# Substitutions in a minibinder against a Listeria DUF5082 protein

The binder covers a long, mostly helical face of a DUF5082 domain-containing protein from Listeria, where aromatic and aliphatic side chains lie among charged ones. The binder has 90 residues, and its three helices all meet this face.

Target sequence: MTNKLKQINNTLQDLELELSRTKRKREDLEEVDTFGYTTRNKCDNLFAEIAHFWKGDTATRFLNNSYEDTAFKINKLQRDAYQQIEHLAEEERKIKTTINTTEDLYYQEKKRLLEEDN

Starting binder: EDEYEALLKGLSKYRKKDDDDDDSIEIIRRALKIVSEILDEAKRILKLLKDQDDDDEEEDESRESLLLALKELIEFMDKLRDAFKAGLKR

Backbone model:
């Protein structure tokens, strides 16, 4: 294997590793988004249960404040996760494009070397 | 804390009013189950985010923002869980 073919192959291996790490980060953030959706629904059910047994002005204030606070935190989790997911998806596309062009370089160099030999 | 004490008072009133009623105990148990499920999943997500290998300083700030929001949610839910557990005791 020529020095140039070895260098191109090393670059491909590094790119595949980078792609794998980027995909894993995005998948973890997709779990954060899913957590936000399921937890919002669970909070709605939780506050409905509390409202069943606890009545009055103090209970209403507590439930309203708690609903707004948890919704704000979940919305922030989901917005931050979504922005990072979009960023990572774009990075994955760039890495995949670079892998494709690097693979083309590998085959062109291999073809050039075969033509030189004969 | 004031919200915790108010909830604890509400639970105490509910248990005293017709407190031989299985419905009152079941409602509190359902609330406790929901809180416990939220806590379990939030702690799993917290660990998942902490285990990410991240060398980028900008990504560290975004991850710390997510961790902070998640830890605050966990803290609130822990207080609710403690109140519901106290409400089930006699």
């Amino acid at each position: 294997m020529t020095n140039k073919l070895k260098q191109i192959n090393n670059t491909l291996q590094d790119l595949e590793l980078e792609l794998s790490r980027t995909k894993r980060k995005r998948e973890d953030l997709e779990e954060v988004d899913t957590f936000g959706y399921t937890t919002r629904n669970k909070c709605d059910n939780l506050f409905a249960e509390i409202a069943h047994f606890w009545k009055g002005d103090t209970a209403t204030r507590f439930l309203n404040n708690s609903y707004e606070d948890t919704a704000f935190k979940i919305n922030k989790l989901q917005r931050d996760a979504y922005q990072q997911i979009e960023h990572l998806a774009e990075e994955e596309r760039k890495i995949k494009t670079t892998i494709n062009t690097t693979e083309d370089l590998y085959y062109q160099e291999k073809k050039r070397l075969l033509e030189e030999d004969n | 804390e004031d919200e915790y004490e108010a909830l604890l008072k509400g639970l105490s009133k509910y248990r005293k009013k017709d407190d031989d009623d299985d419905d009152s105990i079941e409602i509190i148990r359902r609330a406790l189950k929901i809180v416990s499920e939220i806590l379990d999943e939030a702690k799993r997500i917290l660990k998942l985010l902490k285990d990410q290998d991240d060398d980028d300083e900008e990504e560290d700030e975004s991850r710390e923002s997510l961790l902070l929001a998640l830890k605050e949610l966990i803290e609130f839910m822990d207080k609710l869980r403690d109140a519901f557990k106290a409400g089930l005791k006699r």

All structures and effects on binding described here are a model's predictions, plausible at best, and none has been measured. Each round applies a set of substitutions to the parent, the best binder so far. They are carried forward only if the variant outperforms that parent.

## The aromatic patch and the central face

Round 1, L7Y + Y14R + E41D, performs about as well as the parent in silico. On helix 1, position 7 trades target W54 for T58 and F62, while position 14 moves from target F53 to W54. On helix 2, D41 stays against target F35 and adds a salt bridge to K42. The aromatic patch formed by target F53, W54 and F62 seems to accept more than one arrangement of helix 1.

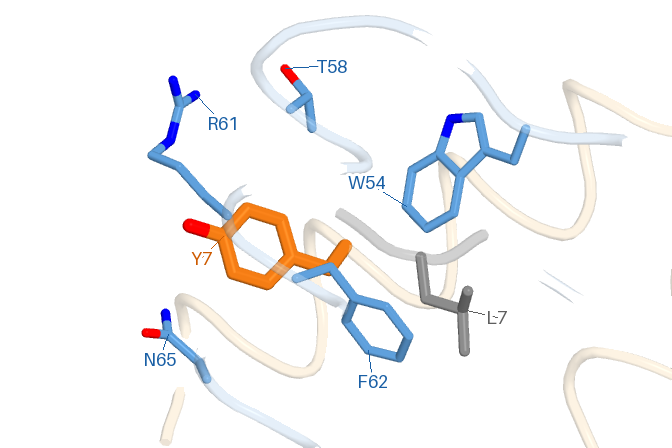
L7Y near target W54, T58 and F62, with the old binder overlaid on the new pose; in the close-ups, old side chains are gray, new ones orange and target residues blue. The close-ups each come from a single predicted structure, whose polar contacts are dashed; the discussion ignores those that don't recur across predictions.

In round 2, E37Q + I38Y + L49M underperforms by a wide margin in silico. Neutral Q37 gives up the salt bridge to target K42, and Y38 keeps K42 but loses T39. M49 adds target L29 to its contact with V32. An aromatic ring may be too bulky for the middle of helix 2, although this round cannot separate the substitutions.

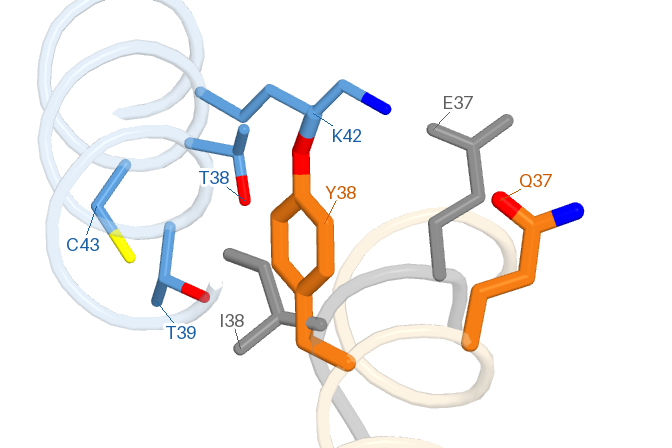
I38Y and E37Q beside target T39, K42 and C43.

Round 3 introduces S62I + L66M and outperforms the parent in silico. Both sit on helix 3. Where serine meets only target Q84, I62 lies against D80, Q83 and Q84. M66 retains target L77 and D80 and also reaches L29 and A81. Isoleucine can cover the carbon portions of polar side chains, and flexible methionine can extend between target helices, so broader nonpolar packing is a likely explanation. The pair is carried forward.

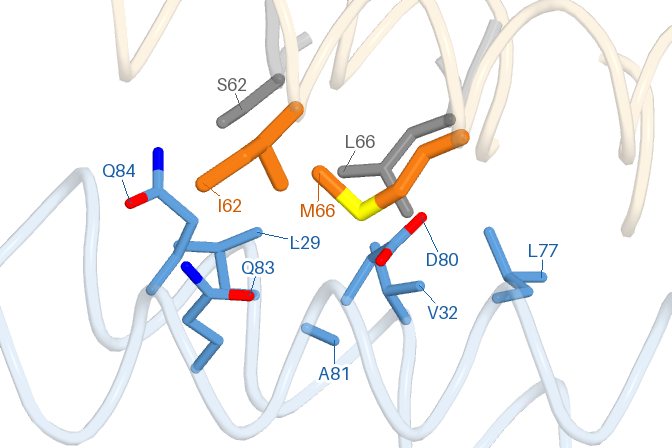
L66M and S62I among target L29, L77, D80, A81, Q83 and Q84.

## Helix 2 and the adjoining loop

Q52M + M77F, in round 4, ties with the parent in silico. Loop residue 52 exchanges a hydrogen bond to the backbone of target K25 for packing against K25 and L29. On helix 3, F77 keeps target L46 and adds C43. Polar and nonpolar contacts may be of similar value in the loop, and position 77 appears to have room for a ring.

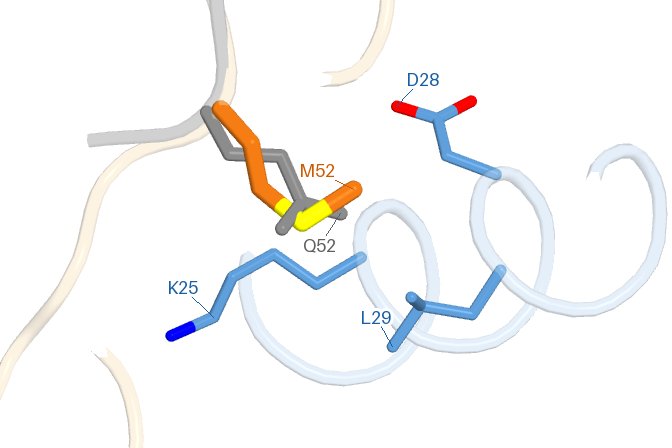
Q52M near target K25, D28 and L29.

Round 5, R30L + R44T + A69S, leaves performance in silico essentially unchanged. L30 still rests on target E49 but cannot form a salt bridge, and T44 loses the one to target E31. Like the alanine, S69 only grazes the target. These ion pairs may contribute little because water competes for their charges.

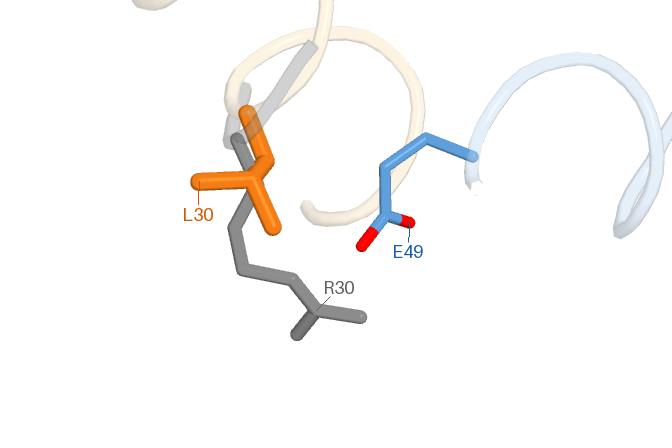
R30L beside target E49.

With I27K + E41G + I45N, round 6 also matches the parent in silico. K27 withdraws from packing on target H52 and F53, and G41 retains only a trace of contact with target F35. N45 loses target E31 but stays on V32 and F35, hydrogen bonding to the V32 backbone. That bond may offset some of the lost packing.

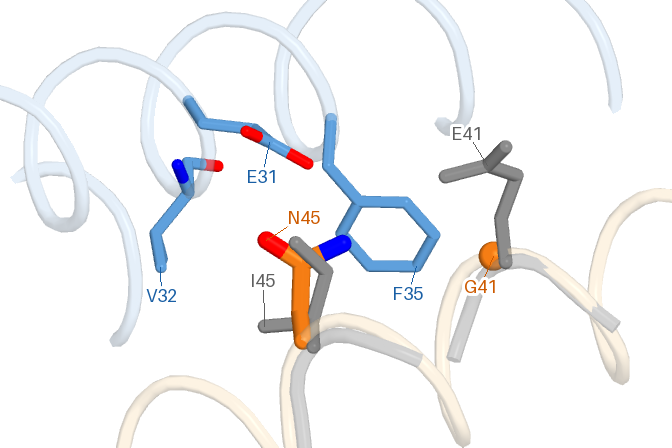
I45N and E41G near target E31, V32 and F35.

Round 7 tests L48M + L80V, which is on par with the parent in silico. M48 covers target D28 and E31 just as leucine does, while the shorter V80 on helix 3 nearly loses target F62. Binder F84 gains target F53, possibly compensating.

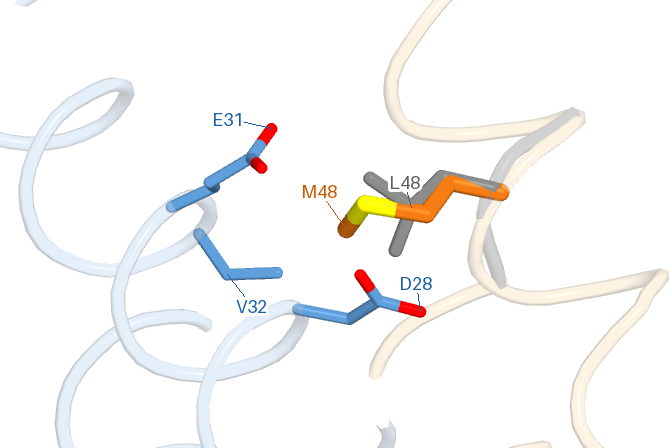
L48M against target D28, E31 and V32.

## The two ends of the interface

In round 8, E3Q + I62P + M66V underperforms the parent in silico. Q3 preserves the contact with target F62. P62 keeps target D80 but loses Q83 and Q84, and V66 touches target V32 in place of L29. Proline lacks a backbone NH, and valine is short and a poor helix former, so both reduced reach and a less stable helix 3 could contribute.

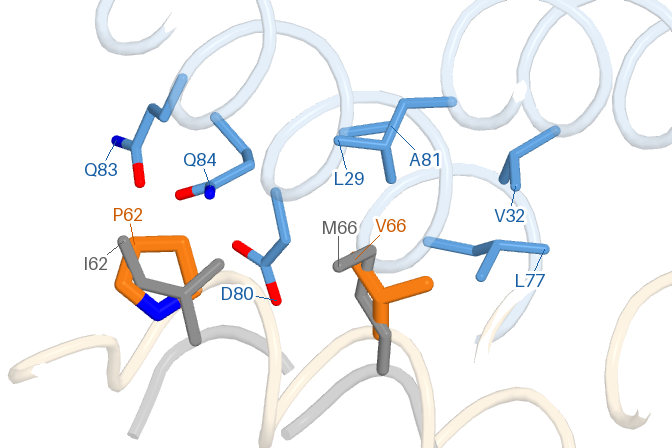
M66V and I62P near target L29, V32, L77, D80, Q83 and Q84.

E3L + L7I makes no appreciable difference in silico in round 9. L3 lies on target F62 as glutamate does, and I7 adds F62 to its contact with W54. Extra nonpolar character at this end of helix 1 brings no evident predicted benefit.

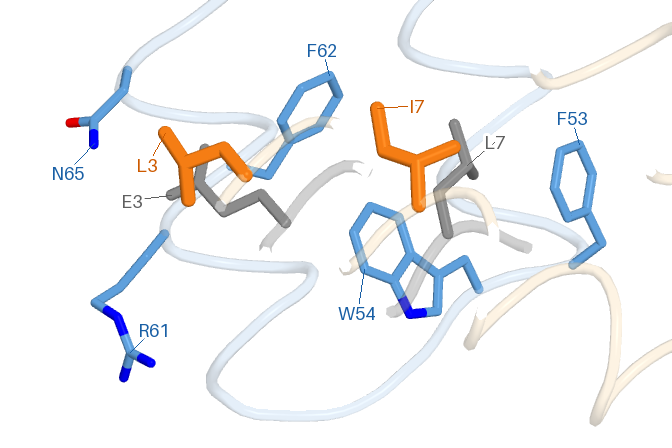
E3L and L7I near target F53, W54 and F62.

Round 10, R30L + I34H, ties in silico. L30 again forfeits the salt bridge to target E49. H34 hydrogen bonds to that glutamate, replacing isoleucine's packing on target K42, N45 and L46. This bond and new contacts elsewhere, including binder Y4 on target F62, may balance the losses.

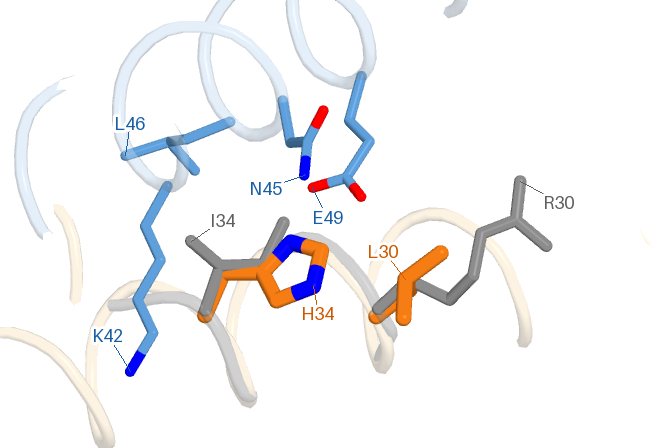
I34H and R30L near target K42, N45, L46 and E49.

For round 11, E37A + E59Y performs comparably to the parent in silico. A37 touches target K42 without a salt bridge, so losing that ion pair is unlikely to explain round 2 alone. At the start of helix 3, Y59 drops the hydrogen bond to target H87 and lies across K25, L29 and Q84. The loop also loses its hydrogen bonds to the target's K25, perhaps cancelling any gain.

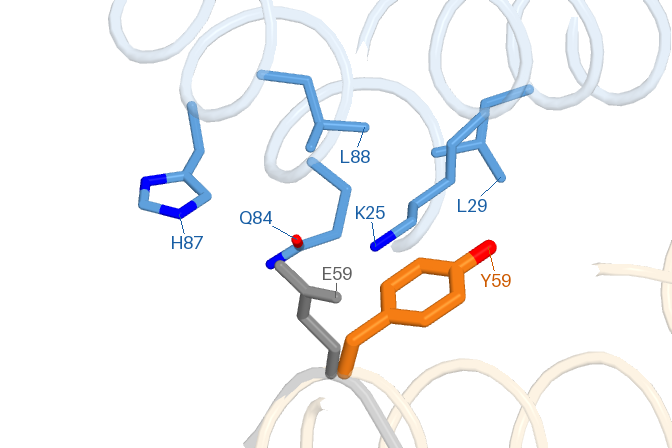
E59Y among target K25, L29, Q84, H87 and L88.

Round 12 combines I27K + I45T + Q52M and stays level with the parent in silico. K27 keeps target F53 but not H52, and T45 keeps target V32 and F35 but not E31. M52 replaces its hydrogen bond with packing on target K25, D28 and L29. As in round 6, a smaller polar residue at position 45 seems acceptable while it still meets V32 and F35.

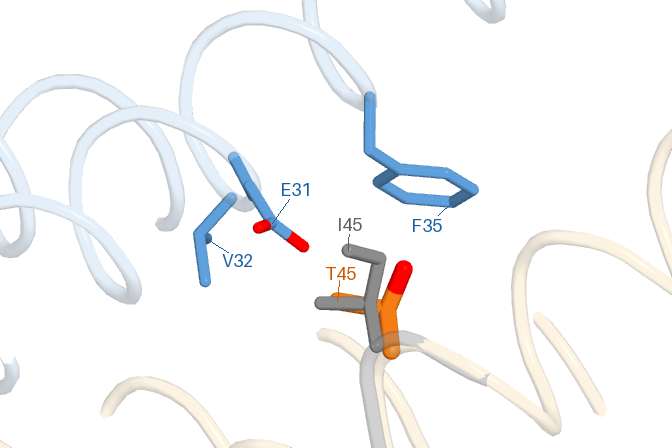
I45T beside target E31, V32 and F35.

In round 13, E59R + F84M neither outperforms nor underperforms in silico. R59 loses target Q84 and H87 and finds no lasting partner. M84 only brushes target I50 and F53, whereas phenylalanine rests on L46 and I50. Binder L80 takes over that pair, which may explain the tolerance.

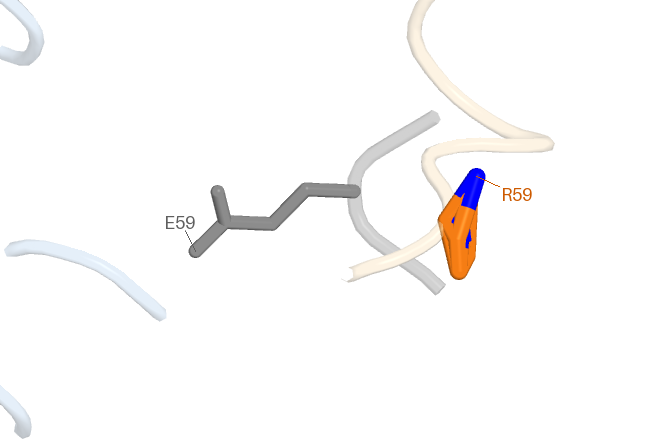
E59R with the old binder overlaid on the new pose and no target residue near enough to be drawn.

## The nonpolar stripe and its margins

Round 14, M66I + L70Y + L73Q, strongly underperforms in silico. I66 loses target L29 and L77. Y70 stays on target F35 and adds V32 and L77, but Q73 gives up packing on target F35 and T70. Several helix 2 contacts also disappear. Placing polar groups in this nonpolar stripe while shortening the reach of position 66 plausibly disturbs the fit of both helices, though no single substitution can be blamed.

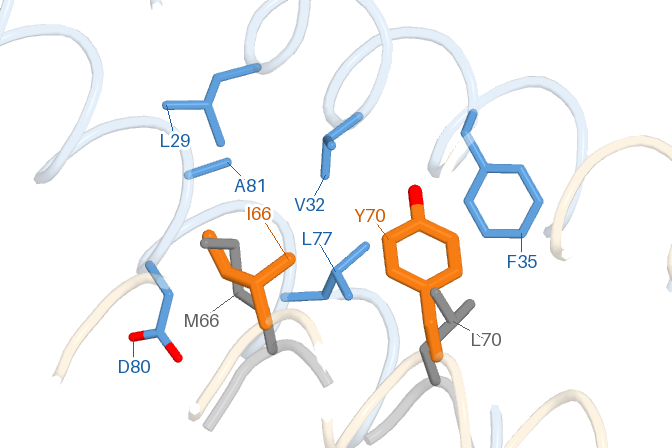
M66I and L70Y near target L29, V32, F35, L77, D80 and A81.

L7M + Y14F, in round 15, is about equal to the parent in silico. M7 remains on target W54 and F14 on target F53. Both conserve the nonpolar surface, and the tyrosine hydroxyl appears dispensable.

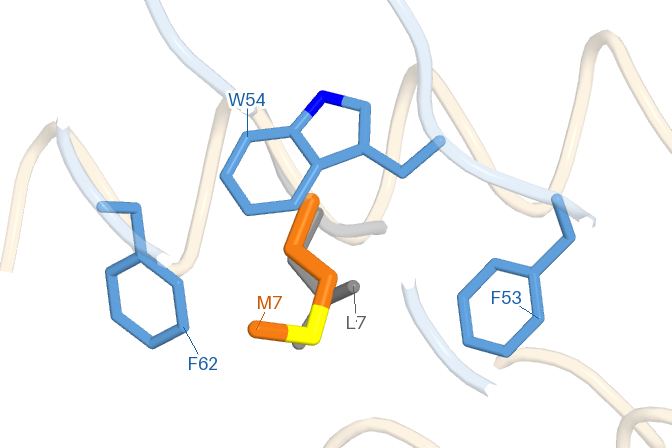
L7M near target F53, W54 and F62.

Round 16 brings I27K + R30K + I38V and matches the parent in silico. K27 only skims the target, while K30 preserves the salt bridge to target E49. V38 keeps both target T39 and K42. Set against the tyrosine of round 2, this suggests that position 38 suits a compact aliphatic residue.

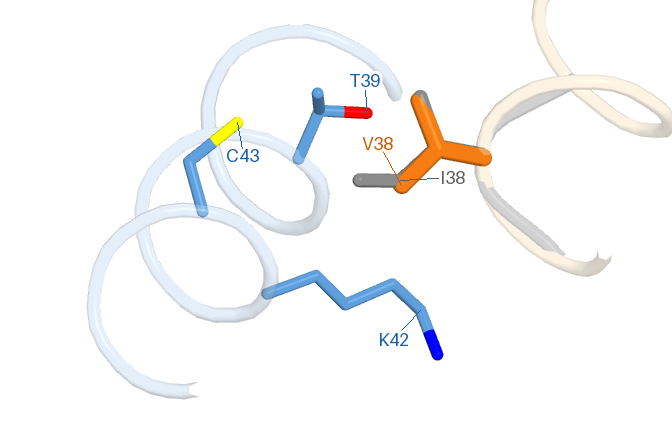
I38V beside target T39, K42 and C43.

In round 17, G10A + A31L + Q52M outperforms the parent in silico. A10 settles on target W54, which glycine scarcely reaches, and alanine also favors a helix. Where A31 only grazes the target, L31 packs against its L46, E49, I50 and F53, although binder I27 loses its contacts. M52 again meets target K25 and L29. Since Q52M accompanies ties in rounds 4 and 12, the gain more likely comes from position 10, position 31 or both. All three substitutions are carried forward.

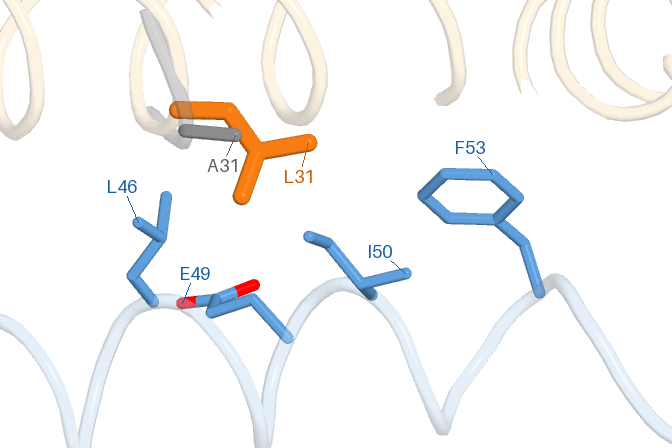
A31L among target L46, E49, I50 and F53.

Round 18, E58D + M77H, underperforms the new parent in silico. Position 58 is marginal to the interface with either acid. H77 loses target L46, and nearby binder L73 and F76 lose target F35 and T70, respectively. Because methionine and phenylalanine both maintain the L46 contact, histidine's polarity is a more plausible cause than its ring shape.

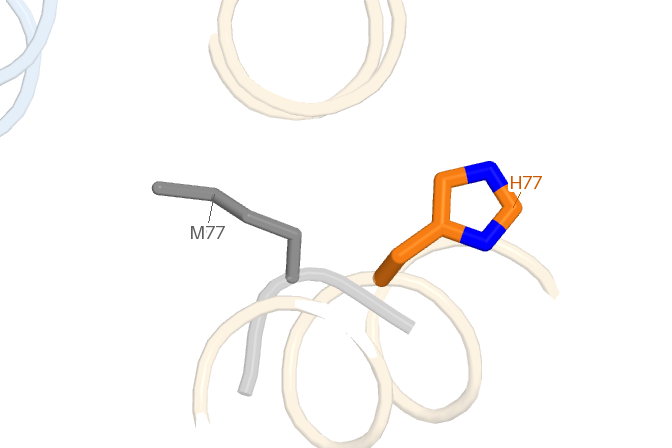
M77H with the old binder overlaid on the new pose and no target residue close enough to be shown.

With L11I + A69I, round 19 shows no clear change in silico. I11 keeps target F53, and I69 reaches target K73, K76 and L77, where alanine makes little contact. However, binder L31, I34 and L73 lose target I50, L46 and T70, respectively. Added bulk here may simply redistribute the packing.

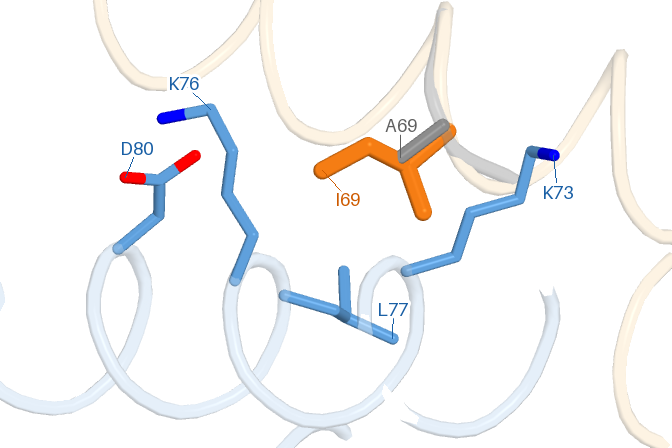
A69I near target K73, K76, L77 and D80.

## The complex and the target's preferences

The best design is that of round 17. It carries G10A + A31L + Q52M + S62I + L66M and outperforms the starting binder in silico, with a confidently predicted interface.

Final binder: EDEYEALLKALSKYRKKDDDDDDSIEIIRRLLKIVSEILDEAKRILKLLKDMDDDDEEEDEIRESMLLALKELIEFMDKLRDAFKAGLKR

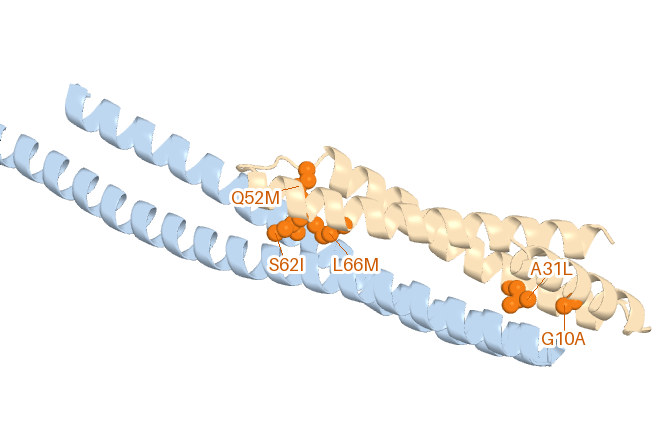
The whole final complex, with the target pale blue, the binder pale orange and side chains that differ from the start as orange spheres.

The predictions favor nonpolar packing toward both ends of the target's face. At one end, they favor leucine at binder position 31, against target L46, I50 and F53, together with alanine at position 10, against target W54. At the other, they favor isoleucine at position 62, over target D80, Q83 and Q84, together with methionine at position 66, reaching target L29, L77 and A81. Between these sites, they favor a compact aliphatic residue at binder position 38, leucines at 70 and 73 on target F35, and methionine or phenylalanine at 77 on target L46.

The salt bridges from binder positions 30, 37 and 44 appear replaceable, and positions 7, 27, 45, 52 and 59 accept varied side chains. The changes to avoid, each seen only in combination, are proline at 62, valine or isoleucine at 66, tyrosine at 38 or 70, and polar residues at 73 or 77.